# Fitting a helical minibinder to a rubrerythrin domain protein

The surface this binder covers is a stretch of helices and neighboring loops on a rubrerythrin diiron-binding domain-containing protein from Alkalibacillus. Exposed leucine and isoleucine side chains lie among charged and amide groups, and the 91-residue minibinder lays two helices across them. All structures and binding effects described here are predictions, and none has been measured.

Target sequence: MYQHHFHDHQLKSKYLQDQSNPVHQDLKEAIDREYETICFYNELALLSTDIEIQEQVILIRNEEQLHLNEFSNFYFKLTNQVYQPKQTELGLTNLSDAIHTAFQQEQQSAKTYLDIADRIKNPYFKDRFKRIAADELRHANWMLYFITNIKGAE

Starting binder: QLSEEKREELLKVIRKLWLARDILVFVMKQLFLQIETIIDVYRENPSSGEDKKKTKPLIEKVIERLFKLIEKYLKRLKKLKKLAKELKKKD

The predicted pose of the binder on its target:
């Protein structure tokens, strides 16, 4: 087991300066997307009166918080800085519209994270983006389930 | 007492009250953890006094977000509490 404290830190900084594909910009995008999604699901849960939607959406929101934490940690490891997500203003007023929007946004998030994974050279980060993209597809499948099986969500 | 329709509506409002409170607690916890992380990160990295100067504005932004979110959810809780009181008056 190797332990490389100061020397590894300087080498990682050099590699970041030499890159033509800045992974930390992709991480900023991912952090902003996850934060917006967390805020969106908090609002969606409060828009619903259906307990199945409320409970499942909160579970999904908790998973998105884990994604945000992981991306934030990656960003810190690469940059030695803490990135604050862009603030989100949401105006959700209709449950069906919100669930349809969530379905589309989760599909787009999965595509975005797979595209980012394709550009990543580090195999650990690449794998994490792929696995998180799979989570987003599963979240989209929950939204489709609500649209199909819960009145007022269609 | 309350009509069956109003009883069911009251139960839905009460569930929203509990949910809104739980969401507020969640948001506050995440923002407090974020502040703690900022403090720990820049305390554990003593390479520059400039890191301390950068820490204060970051924490101030998080505190501002915290107060805005608290205000938002408290307004929501107040609205739900008022609705629950109005529903209890009938019958």
């Amino acid at each position: 087991m190797y332990q490389h404290h100061f020397h590894d830190h300087q080498l990682k900084s050099k590699y970041l300066q030499d890159q033509s594909n800045p992974v930390h910009q992709d991480l900023k995008e991912a952090i902003d997307r996850e934060y917006e999604t967390i805020c969106f699901y908090n609002e969606l849960a409060l828009l619903s009166t259906d307990i199945e939607i409320q409970e499942q959406v909160i579970l999904i929101r908790n998973e998105e918080q884990l994604h945000l934490n992981e991306f934030s940690n990656f960003y810190f490891k690469l940059t030695n800085q803490v990135y604050q997500p862009k603030q989100t203003e949401l105006g959700l007023t209709n449950l069906s519209d919100a669930i349809h929007t969530a379905f589309q946004q989760e599909q787009q998030s999965a595509k975005t994270y797979l595209d980012i994974a394709d550009r990543i050279k580090n195999p650990y980060f690449k794998d994490r983006f792929k696995r998180i993209a799979a989570d987003e597809l599963r979240h989209a499948n929950w939204m489709l389930y609500f649209i199909t099986n819960i009145k007022g969500a269609e | 007492q309350l009509s069956e329709e109003k009883r069911e509506e009251l139960l839905k409002v009460i569930r929203k009250l509990w949910l809104a409170r739980d969401i507020l607690v969640f948001v506050m916890k995440q923002l407090f953890l974020q502040i703690e992380t900022i403090i720990d990160v820049y305390r554990e990295n003593p390479s520059s006094g400039e890191d301390k100067k950068k820490t204060k504005p970051l924490i101030e932004k998080v505190i501002e977000r915290l107060f805005k979110l608290i205000e938002k959810y408290l307004k929501r809780l107040k609205k739900l509490k008022k609705l629950a009181k109005e529903l209890k008056k009938k019958d």

Each mutant is made from, and compared with, the incumbent, the best design so far. Mutations are always in the binder.

## 1. V41T

V41, on binder helix 1, rests against target F76 and V82. The mutation is computed to be strongly unfavorable, and no reliable binding pose emerges. Threonine nearly matches valine in shape but replaces a methyl with a hydroxyl, which probably suits these nonpolar partners poorly.

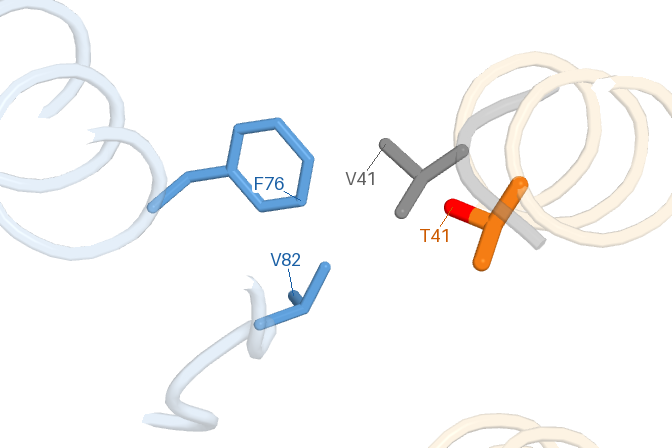
V41T overlaid on the earlier pose near target F76 and V82, with the old side chain gray, the new one orange and target residues blue. The close-ups each come from a single predicted structure, whose polar contacts are dashed; the text goes by what most predictions agree on, which may be fewer bonds.

## 2. K16P + I23L + R65Q

Binder K16 hydrogen-bonds to the backbone of target L46, I23 contacts target N42, L46 and I58, and R65 hydrogen-bonds to target Q84 and Q87. The combination is computed to be highly unfavorable, leaving the binder's placement uncertain. Proline within helix 1 is a plausible cause, since it disrupts helical hydrogen bonding, but its effect is not isolated.

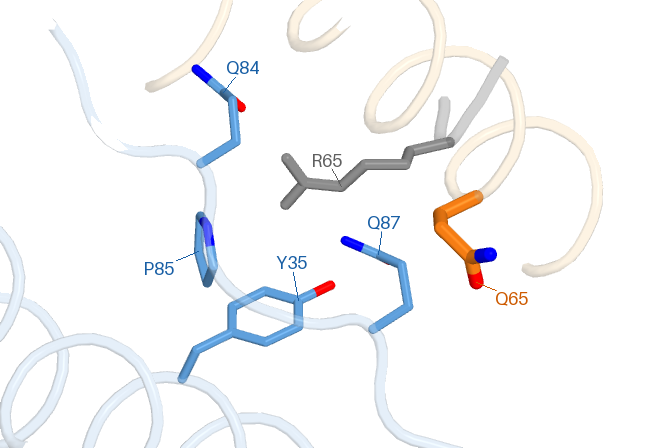
R65Q overlaid on the earlier pose, with target Y35, Q84, P85 and Q87.

## 3. R15T + V41A + R76S

Binder R15 hydrogen-bonds to the backbone of target T49, V41 meets target F76 and V82, and R76 forms a salt bridge with target E43 while touching L46. This set is computed to be very unfavorable, with no dependable pose. All the replacements are shorter and may fall short of their partners.

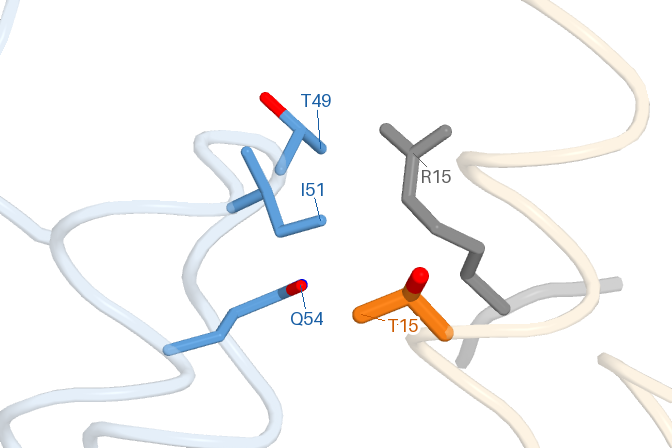
R15T with target T49, I51 and Q54.

## 4. L19H + Y42F + Y73K

Binder L19 nestles among target A45, L46, Q54 and I58. Y42 grazes target Q81 and V82, and Y73 leans on target L46. The computed effect is strongly unfavorable, and the new contacts cannot be assigned. Polar histidine and charged lysine may cover L46 poorly, though the blame cannot be divided.

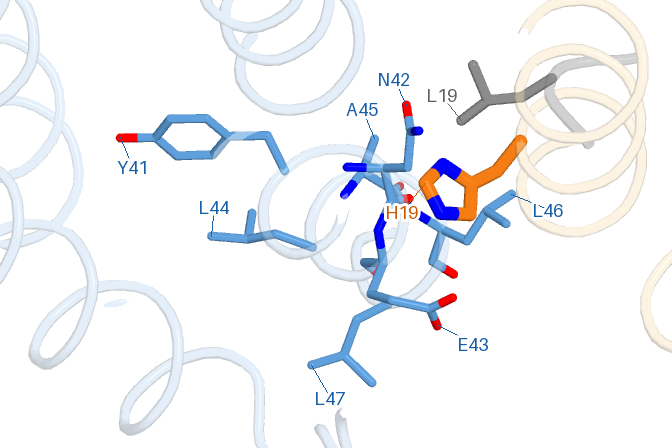
L19H overlaid on the earlier pose, with target Y41 through L47.

## 5. L19F

Here only the leucine facing target A45, L46, Q54 and I58 changes. Phenylalanine is computed to be highly unfavorable, so the starting design remains the incumbent. No trustworthy pose results. The side chain is still hydrophobic, which suggests that the ring is too bulky or rigid for this site.

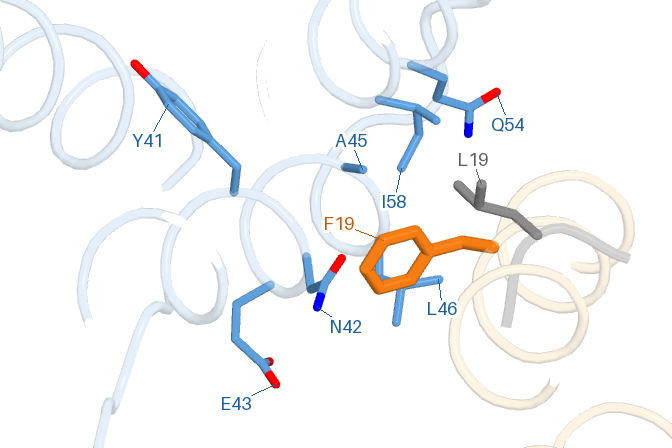
L19F overlaid on the earlier pose, with target residues including A45, L46, Q54 and I58.

## 6. V62A

V62, on binder helix 2, only brushes target Q84. Alanine is computed to be favorable, and this mutant becomes the incumbent.

A62 remains just as marginal, but contacts shift elsewhere. Binder R65 trades its hydrogen bond with target Q87 for one with the backbone of P85, and binder Y73 gains one with target E43. Helix 2 may settle differently, although the contact at position 62 does not explain why.

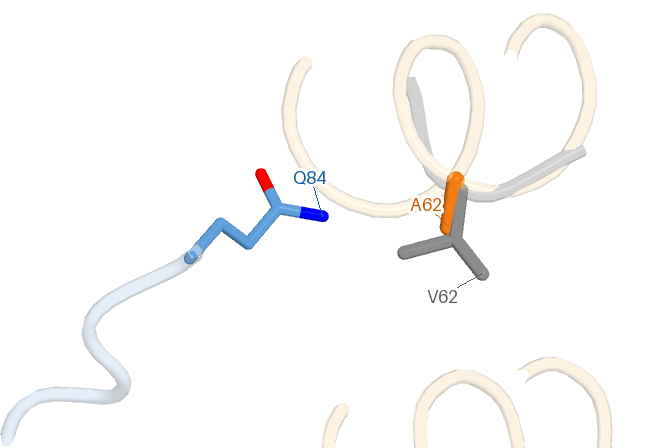
V62A beside target Q84.

## 7. L31A + S48D + R65Q

Binder L31 and loop residue S48 have no lasting target contact, while R65 hydrogen-bonds to the backbone of target P85. Together the mutations are computed to be neutral and are not kept.

Binder Q65 hydrogen-bonds to target Q87. Binder V41 gains contact with target V82 and binder K68 forms a salt bridge with target E89, while binder I23 loses target I58. These changes may offset one another. R65Q is tolerated here, hinting that the other mutations drove the loss in mutant 2.

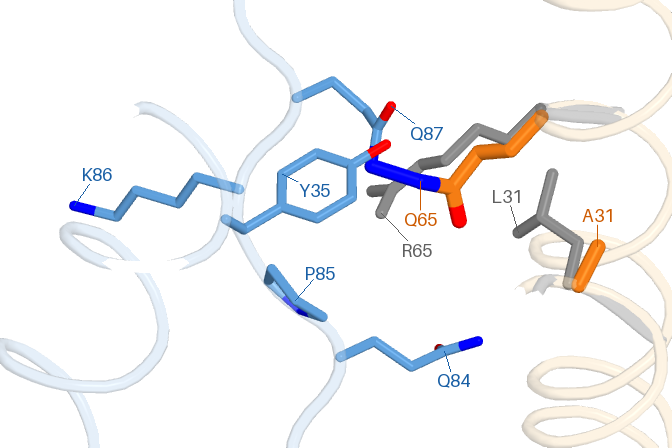
R65Q and L31A, with target Y35 and Q84 through Q87.

## 8. F26L

The ring of binder F26 lies against target R61 and Q65. Replacing it is computed to be strongly unfavorable. Leucine keeps contact with R61 but loses Q65. A broad, flat ring probably spans these long side chains better than a smaller, branched group.

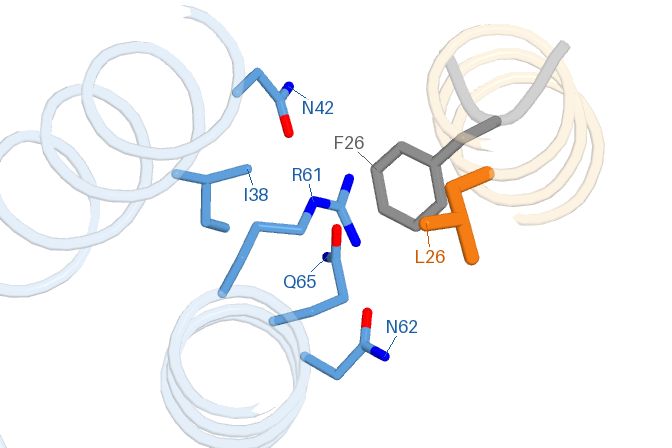
F26L with target I38, N42, R61, N62 and Q65.

## 9. L19V + L66Y + R76K

Binder L19 contacts target A45, L46, Q54 and I58, and L66 has no regular target partner. Binder R76 pairs with target E43 and touches L46. The combination is computed to be favorable, and all three mutations join V62A in the incumbent.

V19 gives up I58 but keeps its other partners, Y66 skims target Y35, and K76 preserves both the salt bridge and the L46 contact. Binder D22 now meets target I58 and forms a salt bridge with target R61. Around target L46, binder K16 exchanges its hydrogen bond for packing, while binder A20 and I23 lose contact. The smaller valine might let helix 1 shift and bring D22 into reach, but no mutation can be credited alone.

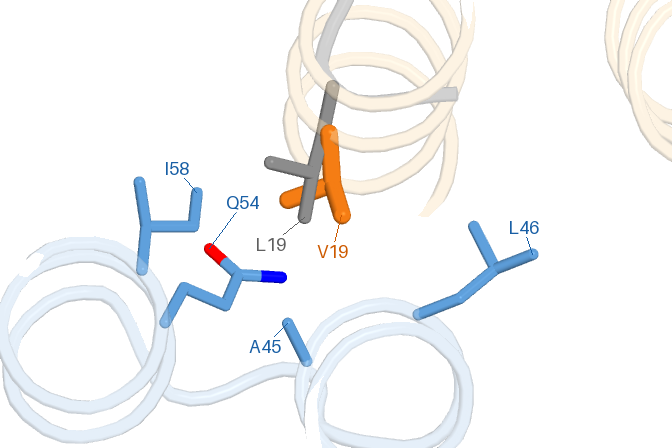
L19V with target A45, L46, Q54 and I58.

## 10. L80M

Binder L80 makes glancing contact with target L46. Methionine is computed to be neutral, so the incumbent stands. M80 lies more fully against L46 and binder V19 reaches target I58, but binder R65 loses its packing with target Q87. The gains and loss may cancel.

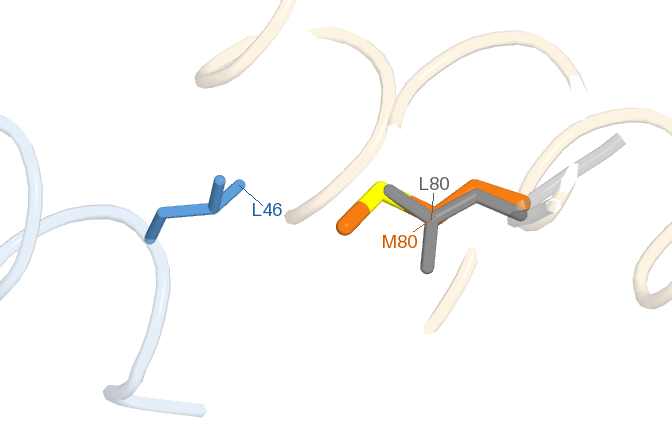
L80M beside target L46.

## 11. I38L

In the incumbent, binder I38 scarcely reaches target Q84. The swap is computed to make no appreciable difference and is not retained. L38 has no persistent partner, and binder K16, V41 and L58 lose packing with target L46, F76 and Q84, respectively. The contacts do not explain why these losses cost so little.

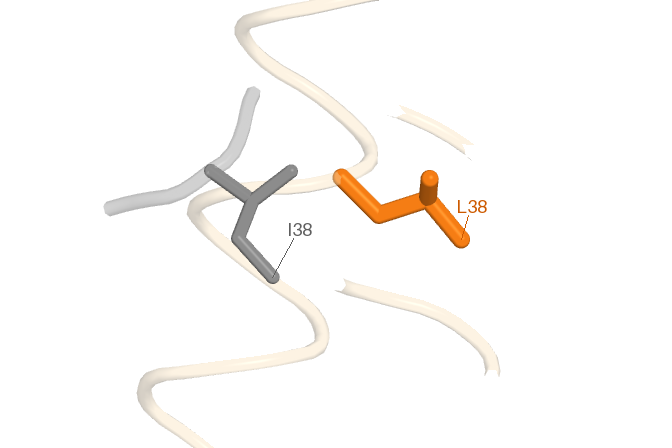
I38L with the old binder overlaid on the new pose and no target residue close enough to draw.

## 12. K12E

Binder K12 rests on target T49. Reversing its charge is computed to be neutral, and lysine stays. Glutamate also rests on T49, suggesting that this contact depends on the side chain's carbon stem more than its charge.

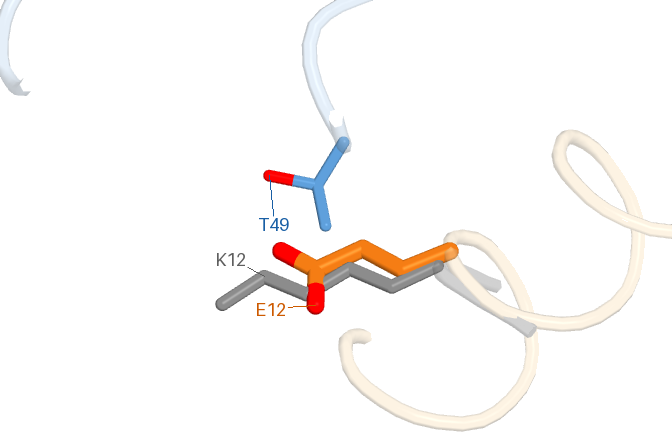
K12E beside target T49.

## 13. Q30H

Binder Q30 lies against target Q65 and hydrogen-bonds to it. The computed outcome is essentially unchanged, so glutamine remains. Histidine keeps the packing without the hydrogen bond, which implies that the bond is dispensable or that the ring compensates.

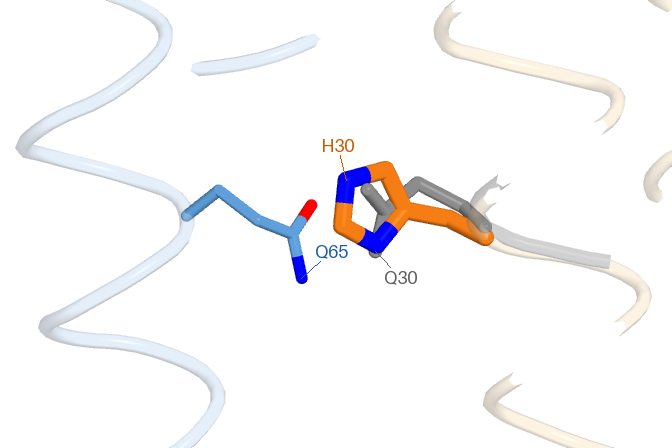
Q30H beside target Q65.

## 14. A62L

Binder A62 lightly touches target Q84. Leucine is computed to be neither favorable nor unfavorable and is not adopted. Its contact with Q84 is equally faint. Because this larger residue does about as well as alanine, size alone seems unlikely to explain V62A. Both suit a helix better than beta-branched valine, which may be the reason.

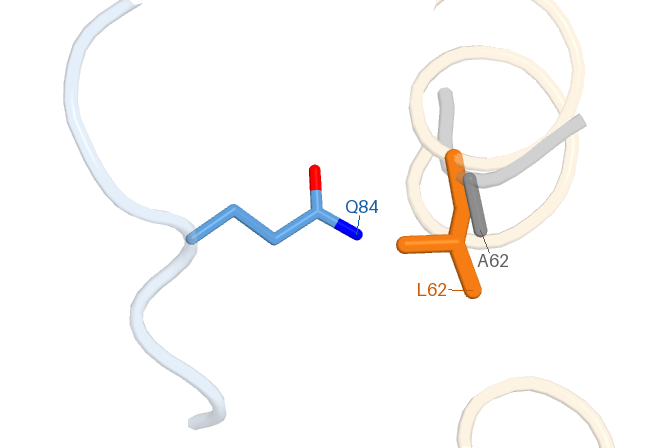
A62L beside target Q84.

## 15. E44R

E44, on binder helix 1, has no sustained contact with the target. This charge reversal is computed to be neutral, leaving the incumbent in place. Arginine finds no stable partner either, which probably accounts for the indifference.

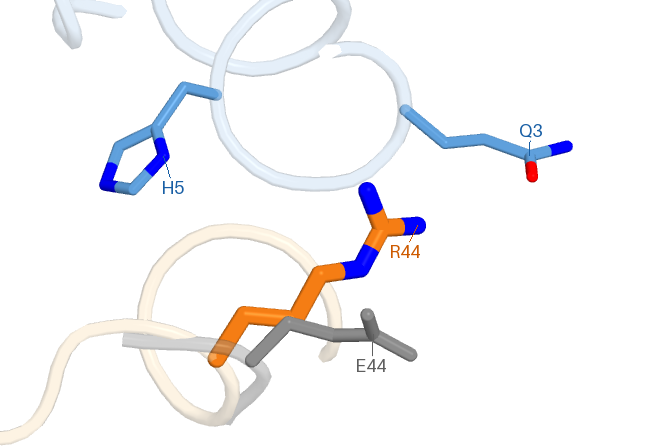
E44R with target Q3 and H5.

## 16. K12R

The binder lysine touching target T49 now becomes arginine. Once more the mutation is computed to be neutral and is not kept. R12 maintains that contact, and binder V19 picks up target I58. With lysine, glutamate and arginine performing alike, position 12 appears permissive.

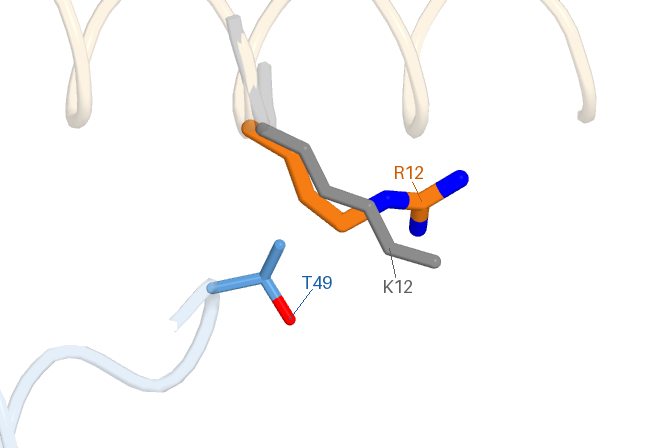
K12R beside target T49.

## What this target wants from a binder

The best design is mutant 9, carrying L19V + V62A + L66Y + R76K. Relative to the start, this set is computed to be strongly favorable, and its interface is predicted with confidence.

Final binder: QLSEEKREELLKVIRKLWVARDILVFVMKQLFLQIETIIDVYRENPSSGEDKKKTKPLIEKAIERYFKLIEKYLKKLKKLKKLAKELKKKD

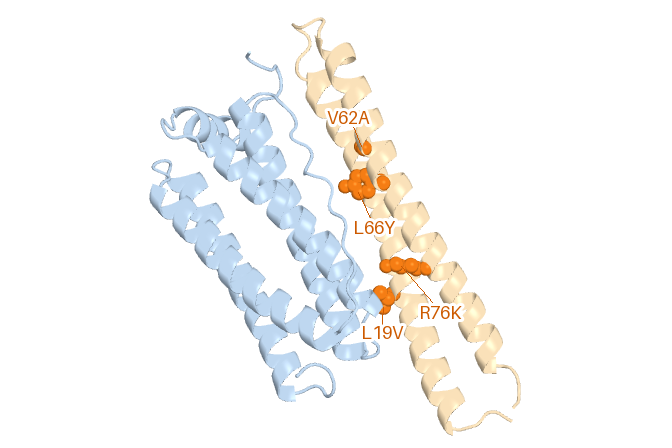
The final complex, with the target pale blue, the binder pale orange and side chains that differ from the start as orange spheres.

On binder helix 1, the predictions favor well-fitted nonpolar side chains: a modest aliphatic residue at 19 against target A45, L46 and Q54, an aromatic ring at 26 across target I38, R61 and Q65, and valine at 41 against target F76 and V82.

Complementary polar groups accompany them in the best model, although their individual contributions are not isolated. Binder D22 pairs with target R61, binder K72, Y73 and K76 surround target E43, and binder R65 hydrogen-bonds to target Y35 and the P85 backbone. Position 62 appears to prefer a good helix former, while positions 12, 30, 38, 44 and 80 tolerate the substitutions tried.

The predictions argue against a bulky ring at 19, a smaller side chain at 26 and a hydroxyl at 41. More tentatively, because these changes come in combinations, they also disfavor proline within helix 1 and shortening several interface side chains at once.